The target was TsaE, a tRNA threonylcarbamoyladenosine biosynthesis protein from Deinococcus gobiensis. Its site combined an exposed strand and the loop leading into it with nearby helices and several tryptophans. The binder was a 64-residue miniprotein with two helices joined by a loop.

Target sequence: MRSRSRRCWPRPTPPACTAWTWATPRTSGRRGAGRAATGVWPAPPTGTRSTARWERGWTADGPRRPALRRHTAGMVSDFPLRPGETRRLAGEAEQRALGAALAGALPAGAALFLEGELGAGKTTLTQGLVGALGFAEPVTSPTYALMNLYPAPSGQVLHVDAYRVRDVAELYEMDLAELIEASRLSVIEWGEALYADYPQAPVLLLEHLEGDPEARQVTRRR

Starting binder: SQEEAIRNLEKVLRINARRLSAAGEAYAASGFTDPEARRDFLGKLEAFEQQYRDYLRVVAEASQ

Backbone model:
């Protein structure tokens, strides 16, 4: 009750005890997006049909298992790295080029797992991947957003960062499996909790190289 | 299709709106004193605002 009421939310400037303004959709002046924007703001899960699907995806033995896709991703002849291989990437151009090669090697609906600390090249690699599919706009890390969707001409790309997710069930409550199925490719950062559910998906570790601030090392972990 | 892309963006926005609301409630439950809860809430708020602007741009382009 108190959490739903007129609690004060600190704002960047000025901080004040005011009603939660982001929860009130801007209905006036909204162009053709008004219906869609209203559907987003702020609808806690309830017993609706959409909520029922979301709740079913949350069960311990439920549909946390996405359909296993038969794909050639990770096959030696098509994938740019062999399992266990480590390769040096001299700079951002090589990181983007690897991303582009991955877009060509992975079949529709495939997931790609990326690991690496901040600045290790995950976003640059993702930029190259979406660029190869015809998406020309900048890519940013979805650390706080959880997910971004890039509507590339060759098919949408789902970009997920699970670093700040405390419970993997939260991802499945969000229809992650359905979004992955609908996407040309899905790039999932920090998705170790999902590895068992996507056993065919390759895992790449990106690391800084000591003594060379522009270079990165990529290791295919599976 | 362009309509399918818009529907998927709307789904992502709904997901992130729920996450933002939960982060706000957690921050409020701390009495607005938890620095990690504040950082999480404010980060999610900024990210959501950007996604919503991007969504509105895509919808506007589709109506041209």

All structures and outcomes here were model predictions, and none was tested by experiment.

In the starting model, the binder's first helix lay against target Ala145, Met147 and Leu149, and also reached Met174 and Leu179. Its second helix met target Tyr144, Trp22 and Trp41. Salt bridges included binder Lys11 with target Glu178 and binder Asp40 with target Arg164. Each variant carried one substitution in the binder and was compared with the running best, initially the starting design.

## Variant 1: position 18

Under Arg18→Lys, predicted affinity for the target held steady. This first-helix arginine only grazed target Trp54 and Glu173, and lysine made no lasting contact. The pose shifted, and binder Arg19 lost its hydrogen bond to the backbone of target Tyr144. With the charge preserved and only marginal contacts at position 18, there was probably little to lose. The starting design remained the running best.

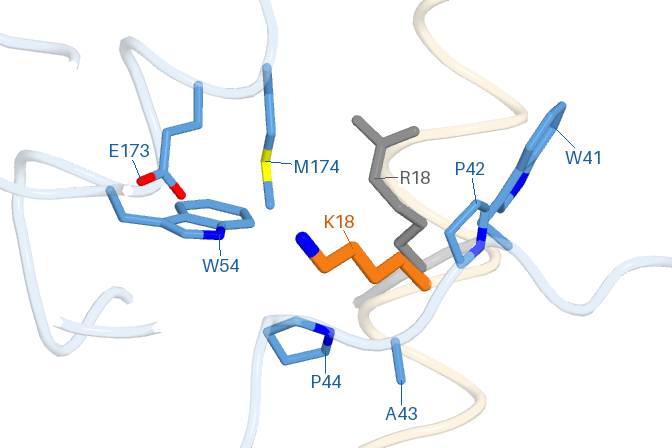
Arg18→Lys near target Trp54, Glu173 and Met174, with the old side chain gray, the new one orange and target residues blue. Each close-up shows one of several predicted models, with close polar atoms joined by dashes; the text counts only contacts that most of the models share.

## Variant 2: position 32

With Phe32→Glu, the modelled association with the target seemed to hold. The phenylalanine, in the binder's loop, had rested against target Trp9, whereas glutamate found no regular partner. As the binder moved, its Arg14 settled against target Trp54, which may have offset the lost aromatic contact. The substitution was not kept.

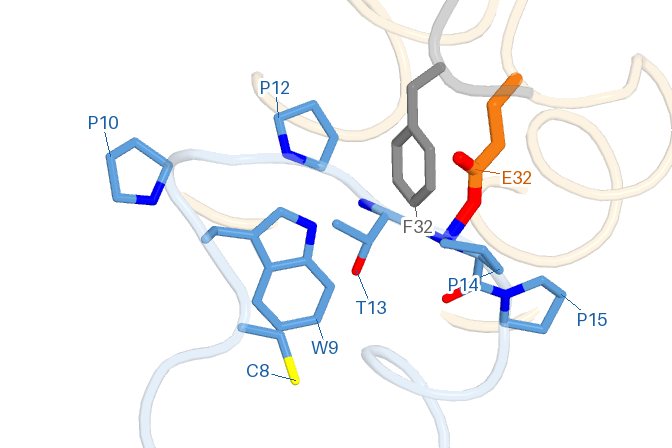
Phe32→Glu beside target Trp9, Pro10 and Pro12.

## Variant 3: position 15

When Ile15→Asn was modelled, the stability of the complex was about the same. Isoleucine on the first helix lay against target Met174. Asparagine also touched that residue and hydrogen-bonded to its backbone, perhaps repaying some of the cost of placing a polar group there. The binder adopted a different pose, however, so this was more than a local exchange. Ile15 stayed.

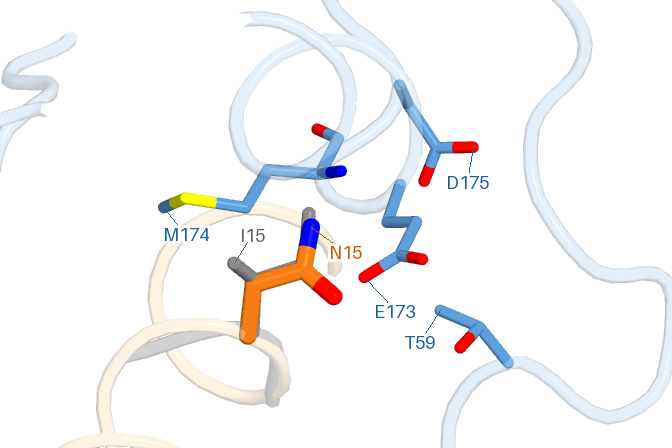
Ile15→Asn near target Met174 and Asp175, with the old binder laid onto the new pose.

## Variant 4: position 20

The predicted effect of Leu20→Met on binding was neutral. Neither side chain made persistent contact with the target from this first-helix position, although the pose moved somewhat. Both residues are hydrophobic and favor helices, so the exchange probably disturbed little. The running best was unchanged.

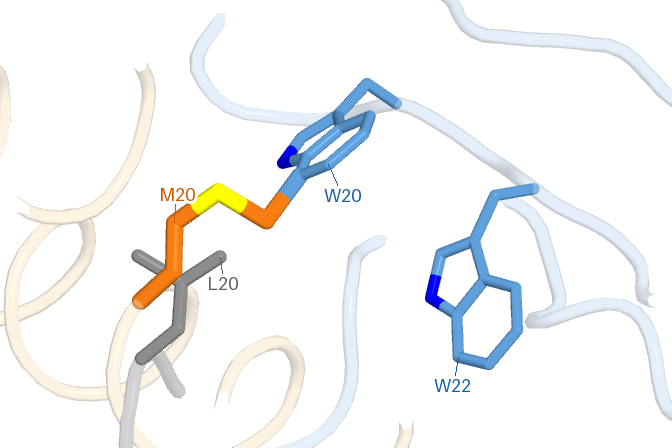
Leu20→Met near target Trp20 and Trp22.

## Variant 5: position 16

Asn16→Gln came out as strongly favorable for predicted binding. On the first helix, asparagine had hydrogen-bonded to the backbone of target Ala145 and Met147. Glutamine, which carries the same amide on a longer arm, kept the Met147 bond and still lay against Ala145, though it no longer bonded to it.

The surrounding interface rearranged. Binder Val12 gained contact with target Leu179, and binder Leu45 with target Trp41. Binder Gln51 traded its hydrogen bonds with target Met147 and Asn148 for one to the Leu149 backbone, while binder Arg19 lost its bond to target Tyr144. The extra reach may have let the helices seat better while still satisfying the target's backbone, and glutamine also suits a helix better than asparagine does. This variant became the running best.

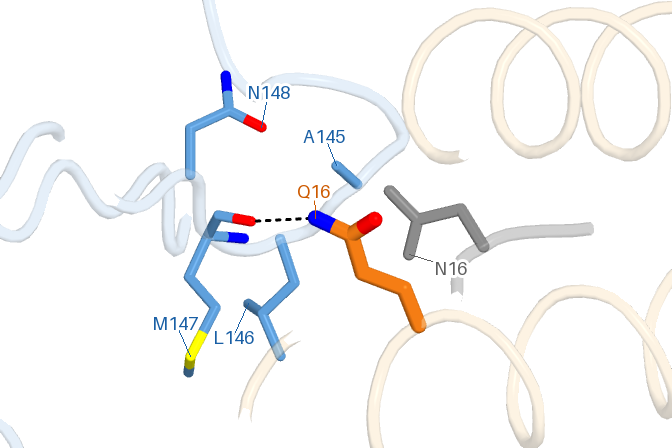
Asn16→Gln alongside target Ala145, Leu146, Met147 and Asn148.

## Variant 6: position 44

Under Lys44→Trp, predicted affinity fell sharply. The second-helix lysine lay along target Tyr144, close to the like charge of target Arg164. Tryptophan removed that repulsion but sat against target Ala145 and Leu146 instead. In the shifted pose, binder Arg19 lost target Leu146 and binder Leu45 lost target Trp41. The rigid ring probably crowded a space that suited a slender, flexible chain. Lys44 was retained.

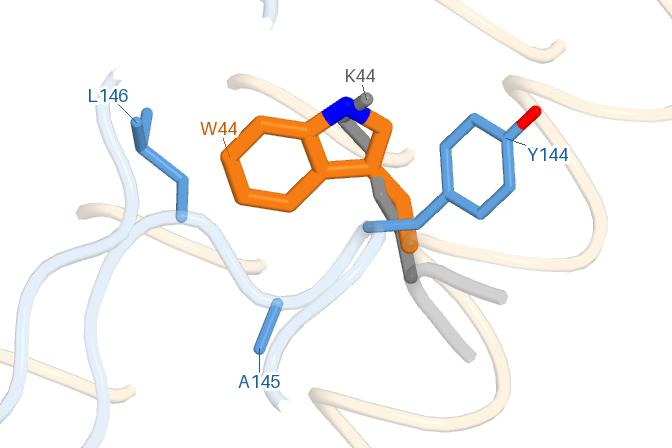
Lys44→Trp against target Tyr144, Ala145 and Leu146.

## Variant 7: position 2

With Gln2→Leu, the computed association seemed much as before. Neither residue engaged the target from the start of the first helix, so the added hydrophobic surface had no partner. A shift in pose brought binder Ala17 against target Trp41 while binder Leu45 left it. The substitution was set aside.

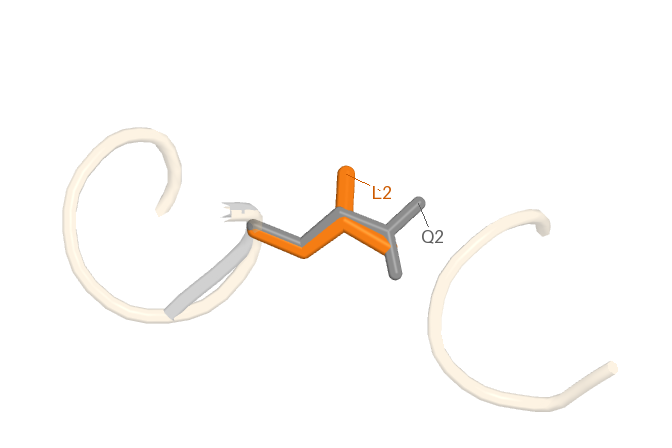
Gln2→Leu with the old binder laid onto the new pose and no target residue near enough to draw.

## Variant 8: position 49

When Glu49→Pro was modelled, the complex was severely destabilized. Neither residue made a regular target contact, but the position lay in the middle of the second helix. Proline lacks the backbone NH that a helix needs and probably distorted it. Consistent with this, binder Leu45 and Phe48 both lost target Trp41. Binder Arg57 gained a salt bridge with target Glu137, but binder Asp54 also approached that acidic residue. The running best stood.

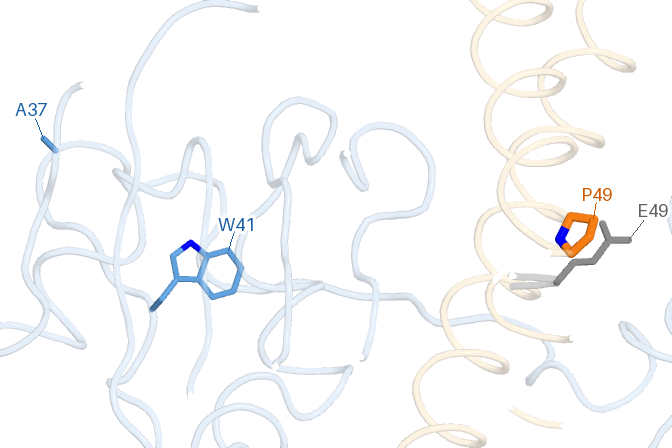
Glu49→Pro near target Ala37 and Trp41.

## Variant 9: position 45

The effect of Leu45→Val on predicted binding was neutral. Leucine had reached from the second helix to target Trp41, and the shorter valine did not. Meanwhile binder Asp40 met target Tyr144, and binder Lys44 hydrogen-bonded to that tyrosine's backbone and moved away from target Arg164. These adjustments may have compensated, or the leucine contact may have been worth little. Leu45 stayed.

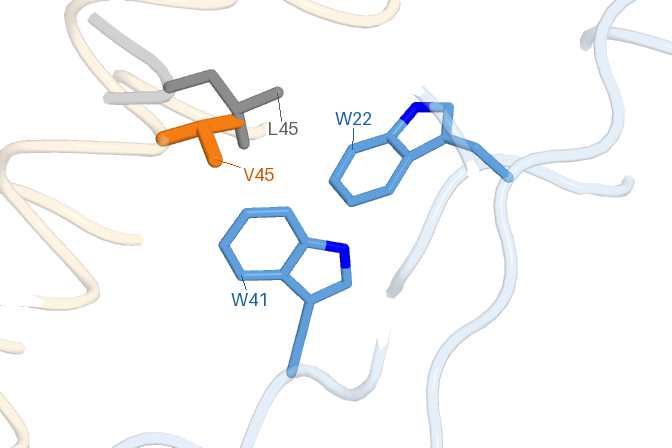
Leu45→Val near target Trp22 and Trp41.

## Variant 10: position 19

Arg19→Gln registered as neutral for modelled binding. The first-helix arginine lay against target Leu146, while glutamine touched target Met174 instead. Binder Lys44 gained a hydrogen bond to the backbone of target Tyr144, and binder Val12 lost contact with target Met147. The positive charge therefore seemed dispensable in this design. The substitution was not carried forward.

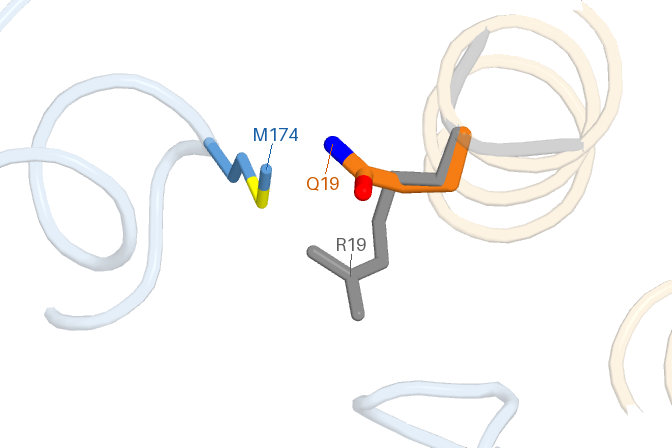
Arg19→Gln beside target Met174, with the old binder laid onto the new pose.

## Variant 11: position 52

Under Tyr52→Phe, computed affinity stayed about level. The second-helix tyrosine touched target Pro42, a contact that phenylalanine did not maintain. Binder Leu45 and Phe48 also left target Trp41, while binder Arg19 regained its bond to the backbone of target Tyr144. Neither the hydroxyl nor these particular Trp41 contacts appeared essential. Tyr52 was kept.

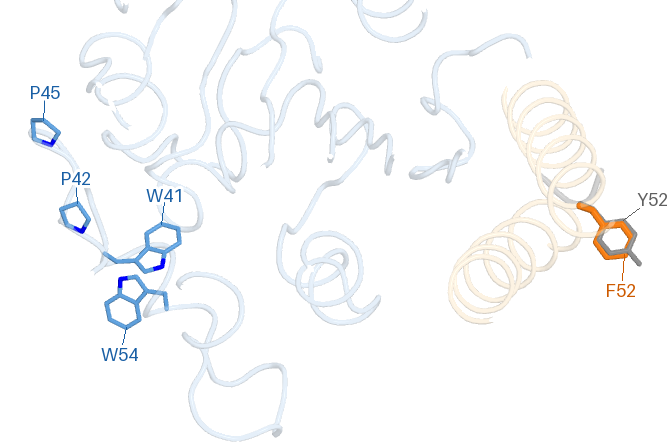
Tyr52→Phe near target Trp41, Pro42 and Trp54.

## Variant 12: position 55

With Tyr55→Asp, the predicted association deteriorated greatly. Tyrosine, late in the second helix, had no consistent target contact. Aspartate formed a salt bridge with target Arg53, and both touched and hydrogen-bonded to target Trp54, but it did so in a different pose. Those contacts did not explain the decline. The tyrosine may have supported the binder's own fold, a job poorly suited to a small charged residue. The variant was discarded.

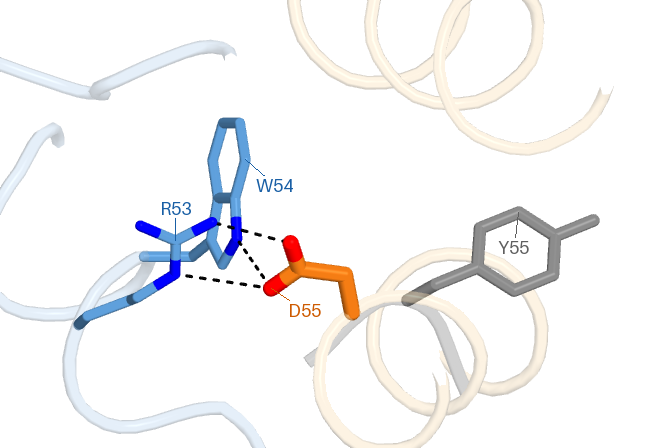
Tyr55→Asp with target Arg53 and Trp54, the old binder laid onto the new pose.

## Variant 13: position 12

When Val12→Ala was modelled, the complex became far less stable. Valine on the first helix fitted among target Met147, Leu149 and Leu179, whereas alanine reached only Leu149. Binder Leu45 also lost target Trp41, although binder Lys44 gained a bond to the backbone of target Tyr144. Removing the branched side chain probably left this hydrophobic patch underfilled. Val12 remained.

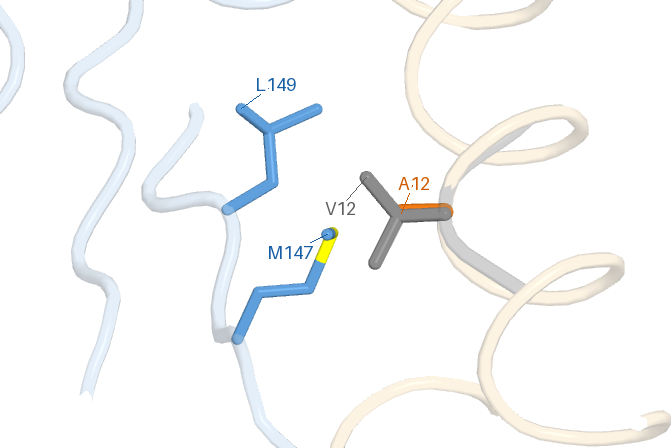
Val12→Ala facing target Met147 and Leu149, with the old binder laid onto the new pose.

## Variant 14: position 45

The computed effect of Leu45→Phe on binding was negligible. The larger side chain lay against target Trp22 in place of Trp41, and binder Phe48 lost Trp41 too. Together with the valine variant, this suggested that the position accepted hydrophobic residues of quite different sizes without depending on one partner. The running best did not change.

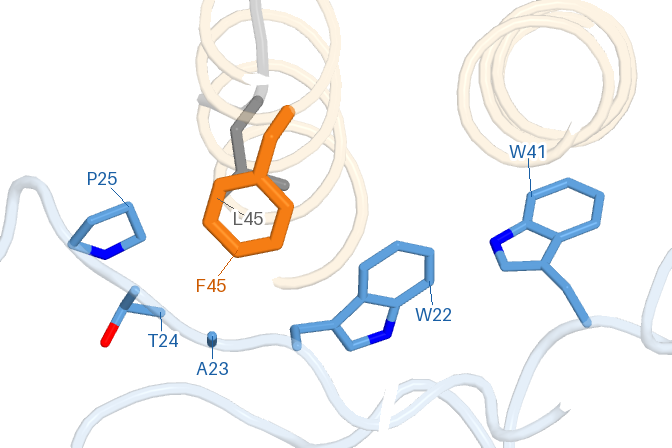
Leu45→Phe among target Trp22, Pro25 and Trp41.

## Variant 15: position 54

Asp54→Ile was favorable for predicted binding. Both side chains reached from the second helix to target Pro151, but isoleucine offered a nonpolar surface better matched to the proline ring. Binder Arg57 also gained a salt bridge with target Glu137, plausibly helped by the removal of a nearby negative charge. This variant, carrying Asn16→Gln + Asp54→Ile, became the running best.

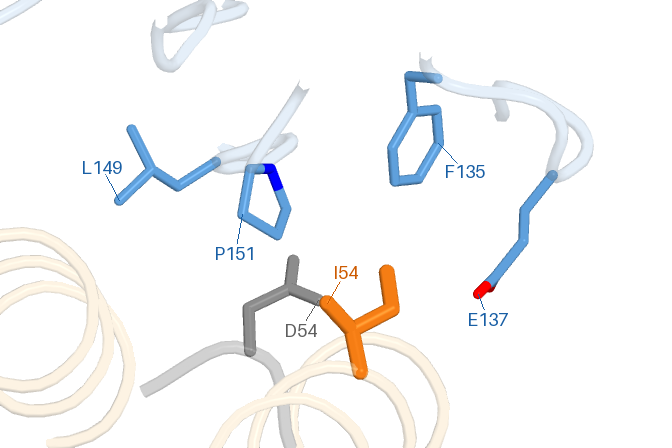
Asp54→Ile near target Phe135, Glu137, Leu149 and Pro151.

## Variant 16: position 55

Under Tyr55→Ile, predicted affinity went down. In the running best, tyrosine just brushed target Pro12, and isoleucine made no lasting contact. Binder Phe32 lost target Trp22, while binder Gln51 and Arg57 gained packing with target Asn148 and Glu137, respectively. Since charged and aliphatic replacements both fared worse, the tyrosine may have helped hold the binder's shape, though the contacts could not establish this. Tyr55 was retained.

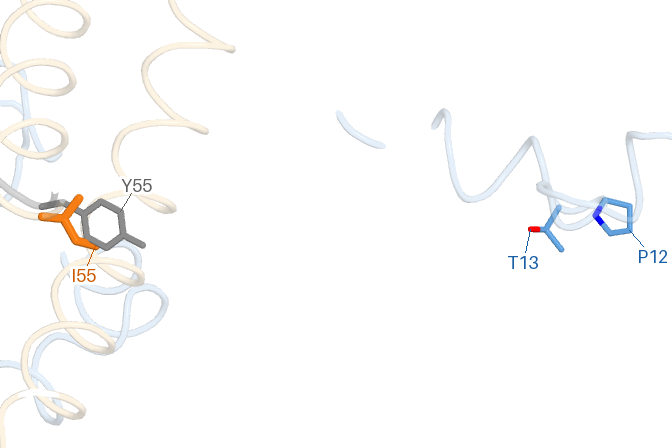
Tyr55→Ile near target Pro12 and Thr13.

## Variant 17: position 49

With Glu49→Arg, the modelled association appeared to hold. Glutamate now formed a salt bridge with target Arg35, which arginine gave up for a glancing contact with target Trp9. Binder Phe32 also lost target Trp22. Tolerance of a charge reversal suggested that the bridge contributed little, and that proline had harmed this position through the helix backbone. Glu49 stayed.

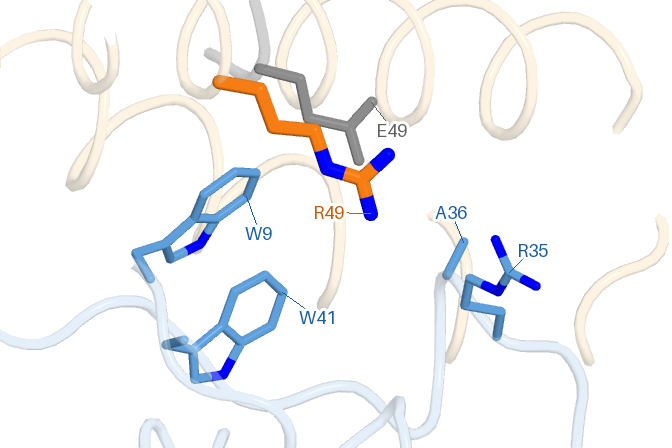
Glu49→Arg near target Trp9, Arg35 and Trp41.

## Variant 18: position 21

When Ser21→Asn was modelled, the complex was essentially unaffected. The first-helix serine had no steady partner, while asparagine reached target Trp22. Binder Lys11 also gained packing with target Asp175, and binder Tyr52 with target Trp41. The added contacts brought no clear predicted benefit, for reasons they did not themselves reveal. The substitution was not adopted.

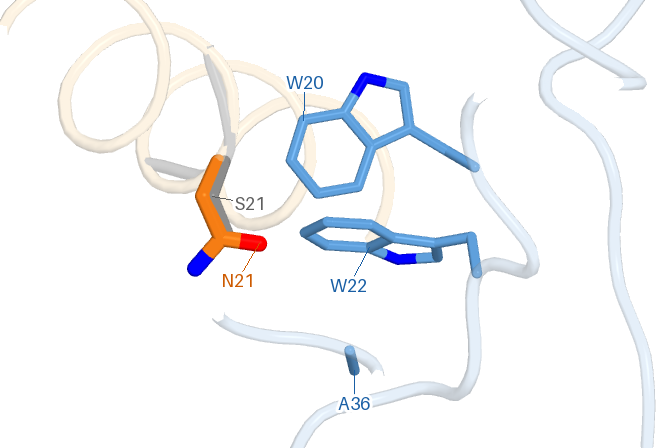
Ser21→Asn near target Trp20, Trp22 and Ala36, with the old binder laid onto the new pose.

## The overall best

The best design carried Asn16→Gln + Asp54→Ile. Its predicted binding was far better than that of the starting design, and its interface was modelled with confidence.

Final binder: SQEEAIRNLEKVLRIQARRLSAAGEAYAASGFTDPEARRDFLGKLEAFEQQYRIYLRVVAEASQ

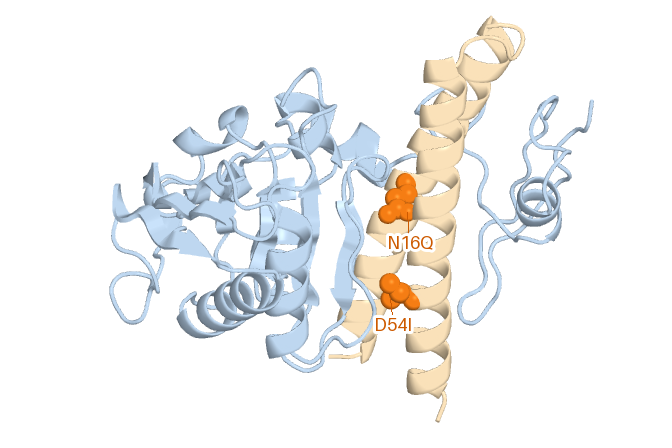
The whole final complex, with the target pale blue, the binder pale orange and the side chains that differ from the start as orange spheres.

## What the target wanted

The predictions favored a binder anchored along the target stretch from Tyr144 to Pro151. Binder position 12 needed enough hydrophobic bulk, here valine, to fill the patch formed by target Met147, Leu149 and Leu179. Position 16 did best with glutamine, whose amide bonded to the target Met147 backbone and, in the final model, to Asn148. Position 54 preferred nonpolar isoleucine to aspartate against target Pro151, and position 44 preferred flexible lysine to tryptophan beside target Tyr144.

Around these, binder Asn8 and Gln51 hydrogen-bonded to target Gln156 and the Leu149 backbone. Binder Lys11 paired with target Asp175 and Glu178, binder Asp40 with target Arg164, and binder Arg57 with target Glu137. None of these binder residues was substituted, so their individual worth remained unknown. Contacts with the target's tryptophans often came and went with little predicted consequence.

The predictions argued against shrinking binder Val12, placing a bulky ring at position 44, putting proline in the second helix, or replacing Tyr55 with aspartate or isoleucine. They favored a well-filled hydrophobic patch, an amide able to reach the target's backbone, and intact helices to hold both in place.